A histidine on a loop between two helices marks this site on chorismate mutase from Vagococcus, and two helices of a 94-residue minibinder meet around it. Every structure and binding outcome described here is computed, not measured.

Target sequence: MLSQERREIDEIDQEIVSLLEKRLTVVNRVAKVKVCNQLEVHDAKREAEVFSKIKSYISKPDYEEIILALYQEMMILSKAYQAKVTKTKK

Starting binder: GKEEEKKVEELLEISEIFVKFSNQMVKLLNTDDKKLAKKYRKEIKKLEKLMKKYGDKFIELIEEFKNNKDLTIKFAAKNAKSDYELALDYKKFQ

The predicted pose of the binder on its target:
């Protein structure tokens, strides 16, 4: 009972984890490029733009609030990770 | 309303102070140039004074809007809270 549904979720979770890893890799690279070029790593205007884009990608209104909440938390954690990456380098 | 919009703008303006502090700290922590370090320390001191001046108001606004029914306002408050906490975390490296 539910074994097909559980397998589908497991496959989706693998894709989600892979995409999260790719996103963090890019975030880390961007942060390092910004440090090397004396640019501002924390960019509130860009964060607002990204949030607005995420909102525009959502096609199912019933999922809007939960998807935005998940992305907000992910972006907050990603910002903390950027801070960690940038604290130790020359 | 008009009062709420004014408070949201104030939230965002204060948040910019904390973000600017964090960015100056990143620059300070990643430079060996003594002239640049002195410049960054000067700006950091100015921003710390502003953070002290507006810190209580900032927390008040974050708490007021963190459960707002407008998702844009709610998430702006959550992001402002993370900016506050990030700045405090950077402050530990002085």
């Amino acid at each position: 009972m539910l074994s097909q549904e559980r397998r589908e979720i497991d496959e989706i979770d693998q894709e989600i984890v892979s995409l999260l890893e790719k996103r963090l890799t890019v975030v880390n690279r961007v942060a390092k490029v910004k440090v090397c070029n004396q640019l501002e790593v924390h960019d509130a205007k860009r964060e607002a733009e990204v949030f607005s884009k995420i909102k525009s990608y959502i096609s199912k209104p019933d999922y809007e609030e939960i998807i935005l909440a998940l992305y907000q938390e992910m972006m907050i954690l990603s910002k903390a990770y950027q801070a960690k990456v940038t604290k130790t380098k020359k | 309303g008009k009062e709420e919009e004014k408070k949201v703008e104030e939230l965002l303006e204060i948040s910019e102070i904390f973000v600017k502090f964090s960015n100056q700290m990143v620059k300070l922590l990643n430079t060996d140039d003594k002239k640049l370090a002195k410049k960054y320390r000067k700006e950091i001191k100015k921003l710390e004074k502003l953070m002290k001046k507006y810190g209580d108001k900032f927390i008040e606004l974050i708490e007021e809007f963190k459960n707002n029914k407008d998702l844009t306002i709610k998430f702006a408050a959550k992001n402002a809270k993370s900016d506050y906490e990030l700045a405090l975390d950077y402050k530990k490296f002085q």

At the start, binder helix 1 lies along the target loop that carries this histidine, H42. Helix 3 runs across the target's helices, from around F51 to K87. All substitutions are in the binder, and each mutant is made from and compared with the baseline, the best design so far.

## Mutant 1: L71S+N79S

Predicted binding is stronger with L71S+N79S, which becomes the baseline. In helix 3, position 71 trades packing against target E65 for a hydrogen bond to target K55. Binder S79 keeps a hydrogen bond to target K79 and adds one to target E47, while binder F75 gains contact with target E47 and M75. Small hydroxyl groups may suit these charged neighbours, though neither substitution is tested alone.

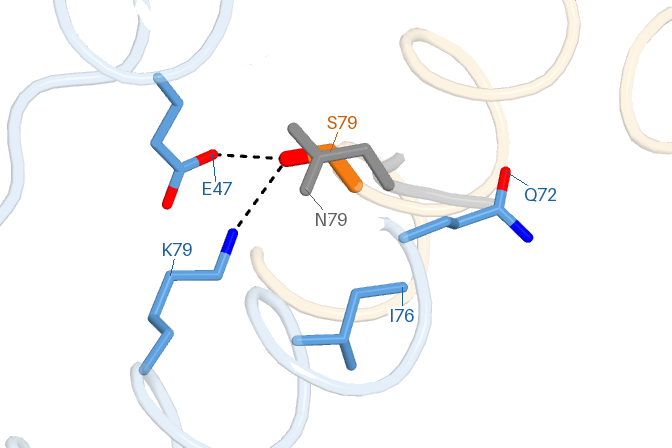
N79S with target E47, Q72, I76 and K79, showing the old side chain in gray, the new in orange and the target in blue. The close-ups each come from a single predicted structure, whose polar contacts are dashed; only those that persist from model to model count as bonds in the text.

## Mutant 2: S15N

S15N is expected to enhance affinity and is carried forward. Neither side chain at this helix 1 position touches the target consistently, so contacts do not explain the gain.

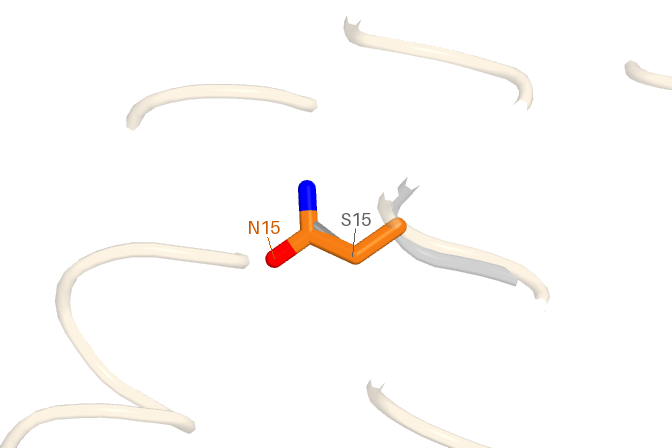
S15N, with no target residue close enough to draw.

## Mutant 3: N23S+K78R

Predicted affinity decreases sharply with N23S+K78R, and the complex cannot be modelled reliably. Binder N23 in helix 1 normally hydrogen-bonds to the backbone of target V41 and H42, whereas binder K78 only grazes the target. Serine may be too short to reach the loop.

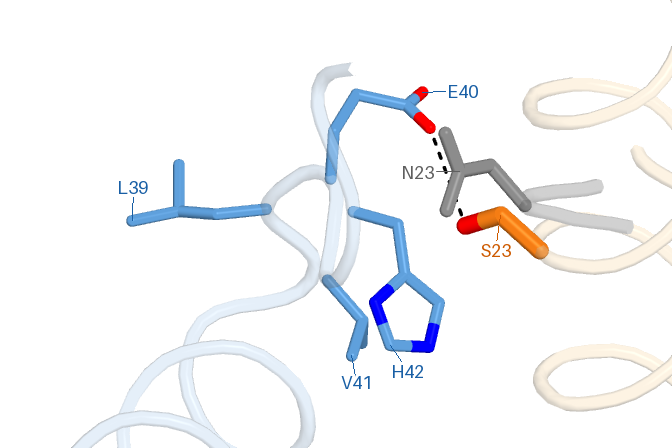
N23S with target L39, E40, V41 and H42.

## Mutant 4: V19N+V26L

V19N+V26L is predicted to be deleterious. In helix 1, N19 still rests against target H42, and L26 makes fuller contact with target V35 and V41 than valine does. The contacts offer no clear cause for the loss.

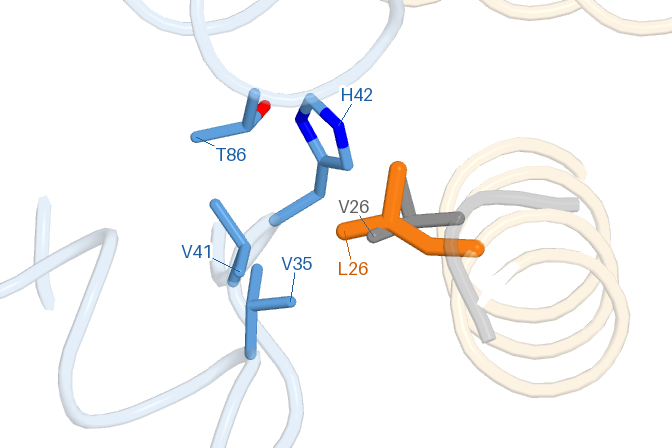
V26L with target V35, V41, H42 and T86.

## Mutant 5: F75L+S82E

With F75L+S82E, predicted binding is much weaker and the binder's placement is uncertain. The substitutions remove the binder ring that sits against target E47, F51, Q72 and M75, and add a charge at a marginal helix 3 position. Either could be responsible.

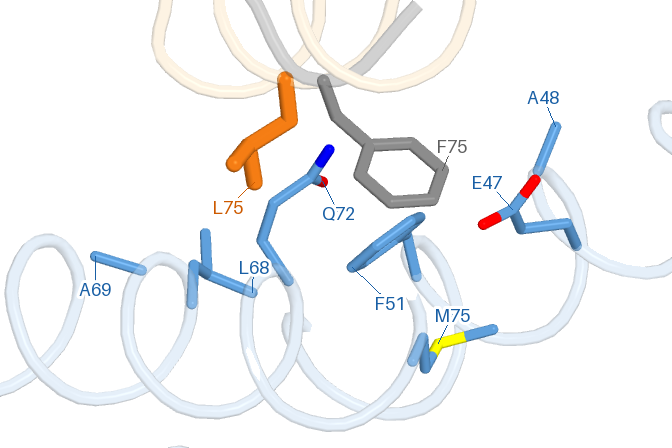
F75L with target E47, F51, Q72, M75 and nearby residues.

## Mutant 6: E16S+F75V

E16S+F75V is expected to reduce affinity greatly. Binder V75 reaches target F51 and Q72 but not E47 or M75, and binder S79 loses its bonds to target K79. Binder E16 has little contact to lose, so the smaller side chain at 75 is the likelier cause.

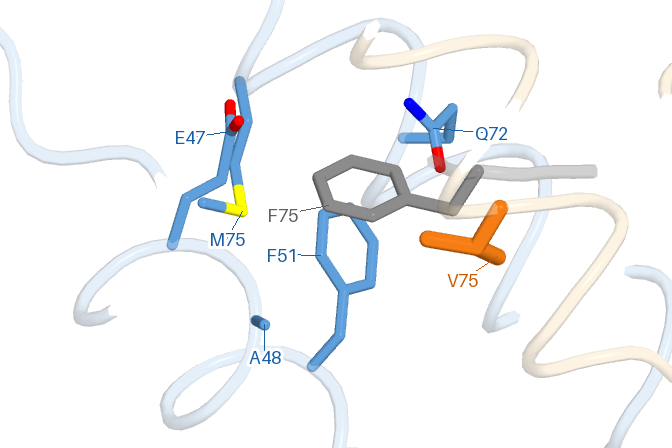
F75V with target E47, A48, F51, Q72 and M75.

## Mutant 7: S79R

Predicted binding is weaker with S79R. Arginine reaches target A48 and Q72, giving up serine's hydrogen bonds to target E47 and K79. Binder F75 also shifts off target E47 and M75, suggesting that the long side chain disturbs how helix 3 sits.

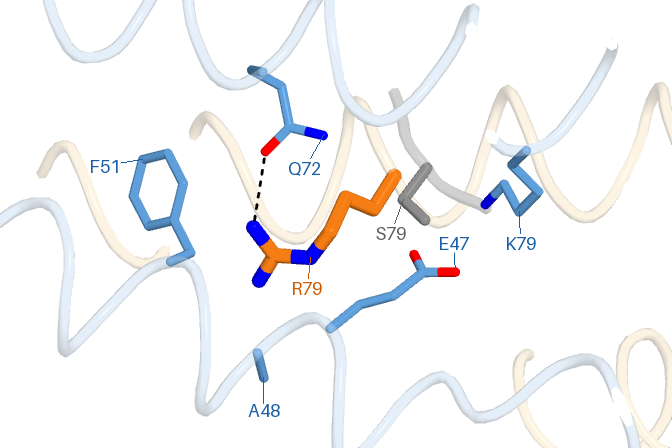
S79R with target E47, A48, F51, Q72 and K79.

## Mutant 8: S71L+S79T

S71L+S79T is predicted to be strongly deleterious. Binder L71 returns to target E65, losing the bond to target K55, and binder T79 bonds to target Q72 instead of E47 and K79. A hydroxyl at 79 does not guarantee serine's contacts, although the reversion at 71 may share the blame.

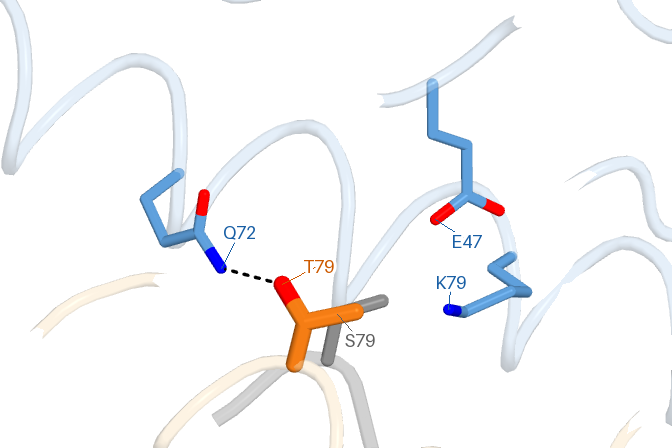
S79T with target E47, Q72 and K79.

## Mutant 9: T72E+K78Y

Predicted affinity increases with T72E+K78Y, and both helix 3 substitutions join the baseline. Binder E72 replaces a hydrogen bond to target K55 with a salt bridge and also lies against target F51. Binder Y78 settles onto target Q72, which lysine only brushes. Both charge pairing and the added ring could help.

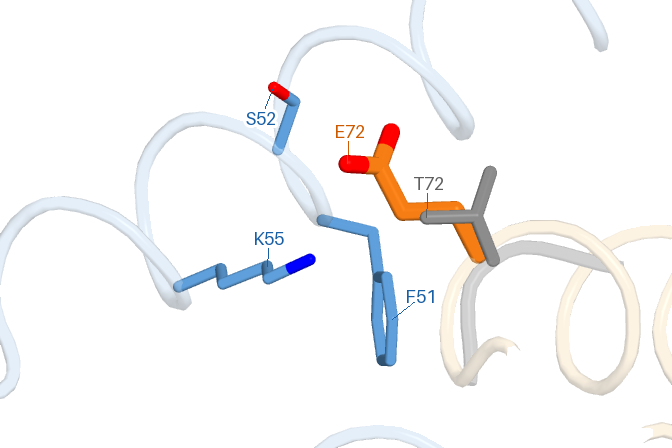
T72E with target F51, S52 and K55.

## Mutant 10: F75L

F75L on its own makes predicted binding much weaker. Leucine touches target F51, L68 and Q72 but loses E47 and M75, and binder S79 lets go of target K79. Hydrophobicity alone seems insufficient here, perhaps because the patch needs a broad, flat ring.

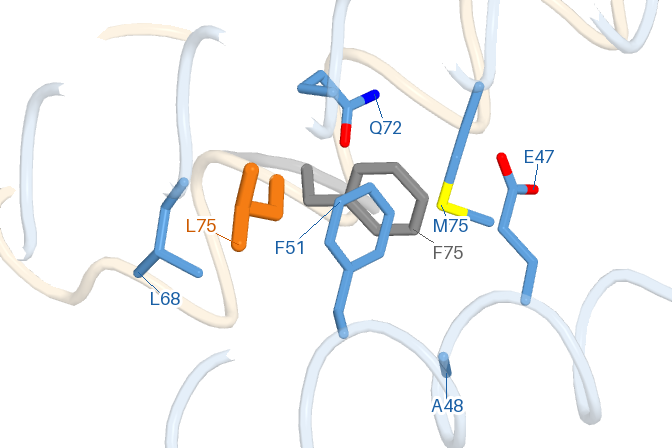
F75L with target E47, A48, F51, L68, Q72 and M75.

## Mutant 11: K74E+F75Y

K74E+F75Y is expected to reduce affinity. Binder Y75 keeps phenylalanine's contacts and adds a hydrogen bond to target E47, while position 74 stays peripheral. The contacts leave the loss unexplained; burying the hydroxyl or reversing the charge might be costly.

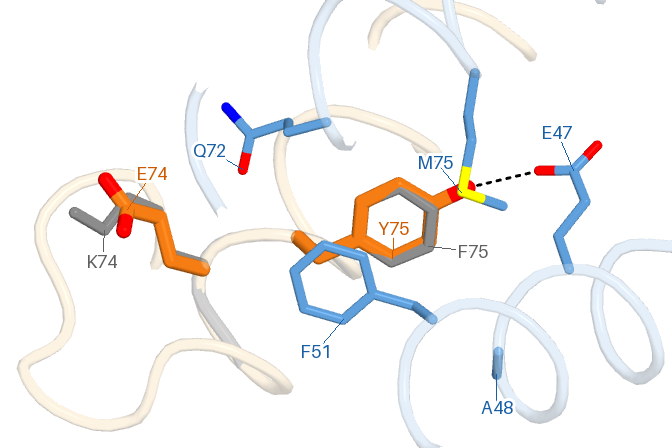
F75Y and K74E with target E47, A48, F51, Q72 and M75.

## Mutant 12: N23V

Predicted affinity decreases steeply with N23V, leaving no trustworthy model of the complex. Valine's side chain cannot hydrogen-bond to the backbone of target V41 and H42. This single substitution, consistent with the serine mutant, suggests that the asparagine amide anchors helix 1.

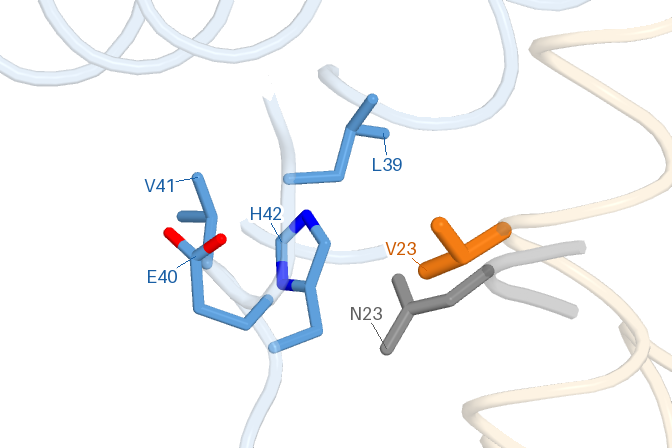
N23V with target L39, E40, V41 and H42.

## Mutant 13: S22R+Y90W

For S22R+Y90W, predicted binding is far weaker. Binder Y90 in helix 3 hydrogen-bonds to target H42 and T86; tryptophan makes neither bond and touches only target T86 and K87. Binder R22 in helix 1 skims the target, and its positive charge near target K79 may add a penalty.

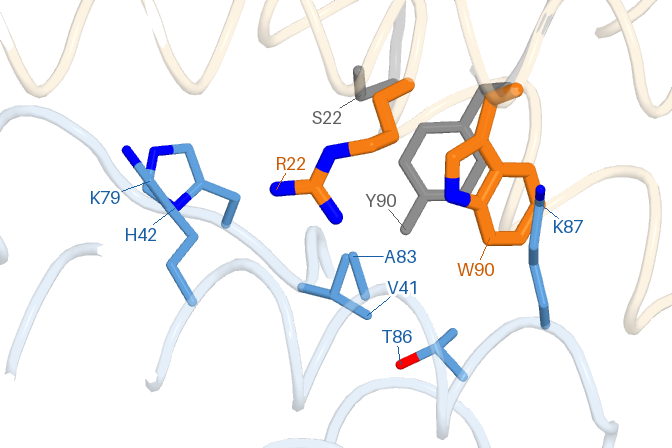
Y90W and S22R with target V41, H42, K79, A83, T86 and K87.

## Mutant 14: T31Q+S79Y

T31Q+S79Y is expected to reduce affinity severely. Binder Y79 spreads over target A44, E47, M75, I76 and K79 but loses serine's side-chain hydrogen bonds, and binder Y90 comes away from target H42. Loop position 31 loses only a faint contact with target Q38, so bulk at 79 is the likelier problem.

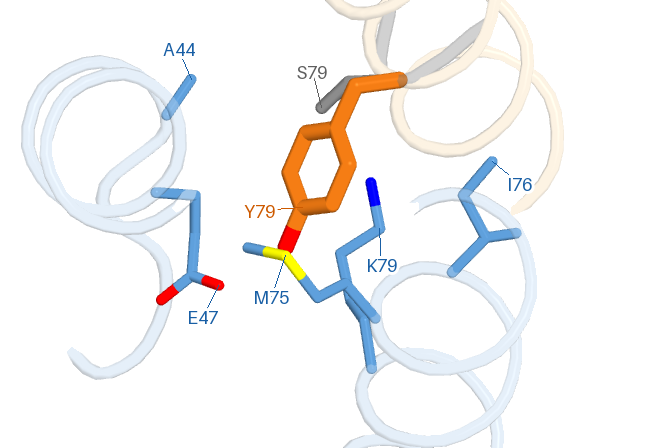
S79Y with target A44, E47, M75, I76 and K79.

## Mutant 15: L29N

L29N is predicted to be neutral, and the baseline keeps leucine. This helix 1 position loses only a glancing contact with target K89. Elsewhere, binder K27 gains a salt bridge to target E40 and binder Y90 loses its bond to target T86, changes that may offset each other.

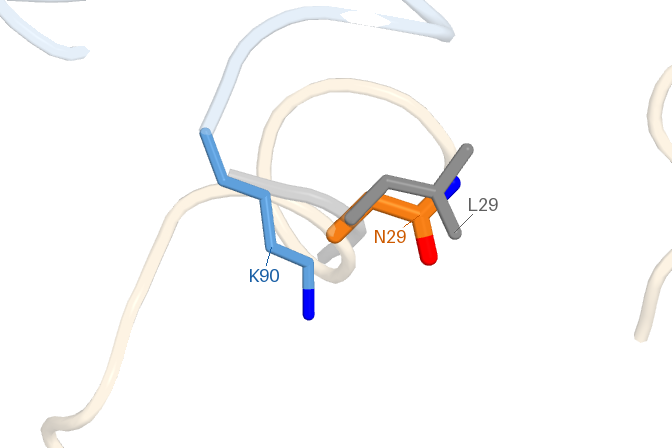
L29N with target K90.

## Mutant 16: E72I+Y90W

Predicted affinity decreases with E72I+Y90W. Binder I72 rests on target F51 and S52 but cannot pair with target K55. Binder W90 again lacks tyrosine's hydrogen bonds, and binder D89 loses its salt bridge to target K87. Lost polar contacts at either end of helix 3 could account for the drop.

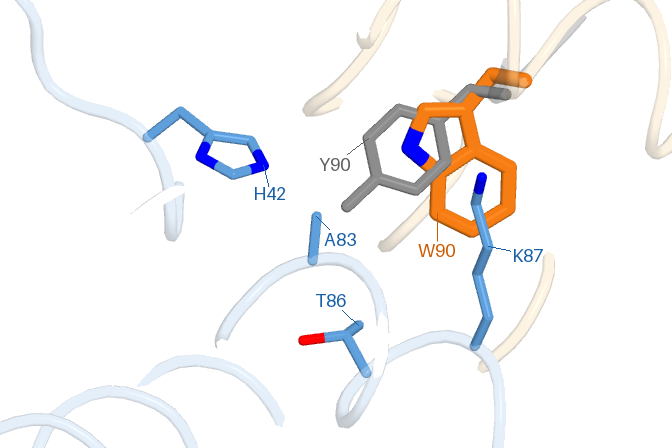
Y90W with target H42, A83, T86 and K87.

## Mutant 17: K27I+Y90L

K27I+Y90L is predicted to be deleterious. Binder I27 in helix 1 gains contact with target Q38, but binder L90 retains only target K87. As with tryptophan, the missing hydroxyl and lost contact with target H42 are plausible causes.

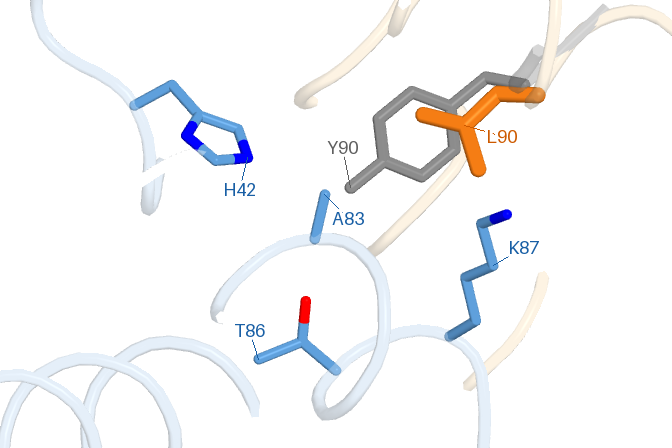
Y90L with target H42, A83, T86 and K87.

## Mutant 18: F75H+Y78R

Predicted binding is weaker with F75H+Y78R. Binder H75 hydrogen-bonds to target Q72 but loses target E47, while binder R78 keeps contact with target Q72. Binder E72 also loses its salt bridge to target K55. The smaller, more polar ring may fit less well, though its effect is not isolated.

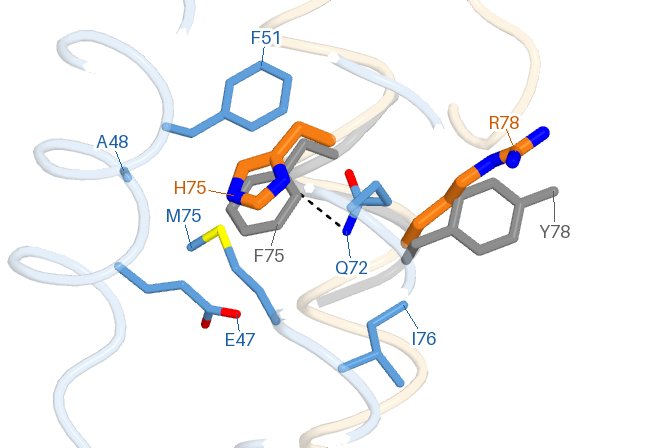
F75H and Y78R with target E47, A48, F51, Q72, M75 and I76.

## The final design

The best design is mutant 9, carrying S15N+L71S+T72E+K78Y+N79S. Its interface is modelled with confidence, and its predicted binding is much stronger than the starting binder's.

Final binder: GKEEEKKVEELLEINEIFVKFSNQMVKLLNTDDKKLAKKYRKEIKKLEKLMKKYGDKFIELIEEFKNNKDSEIKFAAYSAKSDYELALDYKKFQ

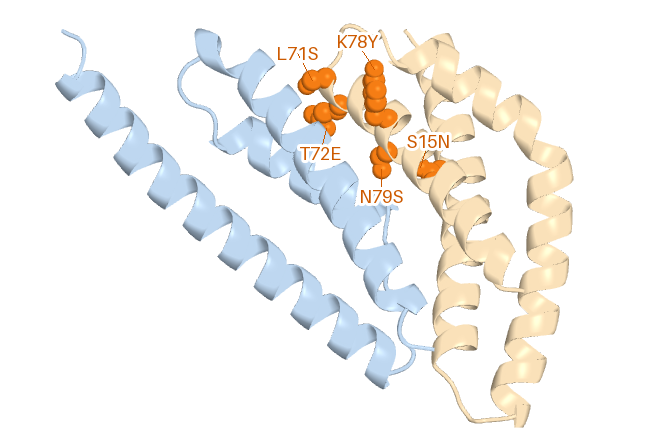
The final complex, with the target pale blue, the binder pale orange and side chains that differ from the start as orange spheres.

## What the target wants

The predictions favor asparagine at binder position 23 to hydrogen-bond to the target loop's backbone, phenylalanine at 75 to cover target E47, F51, Q72 and M75, and serine at 79 to link target E47 and K79. Each has support from a single substitution. Paired substitutions also point to tyrosine at binder position 90, bonding to target H42 and T86, and to glutamate at 72 opposite target K55 together with tyrosine at 78. Serine at binder position 71 arrives with serine at 79, and asparagine at 15 is favored for reasons the contacts do not reveal.

The predictions argue against removing the amide at binder position 23, aliphatic side chains at 75, bulk at 79, and trading the hydroxyl at 90 for a purely packing contact. Added contacts alone are a poor guide, since several mutants gain them and still lose predicted affinity.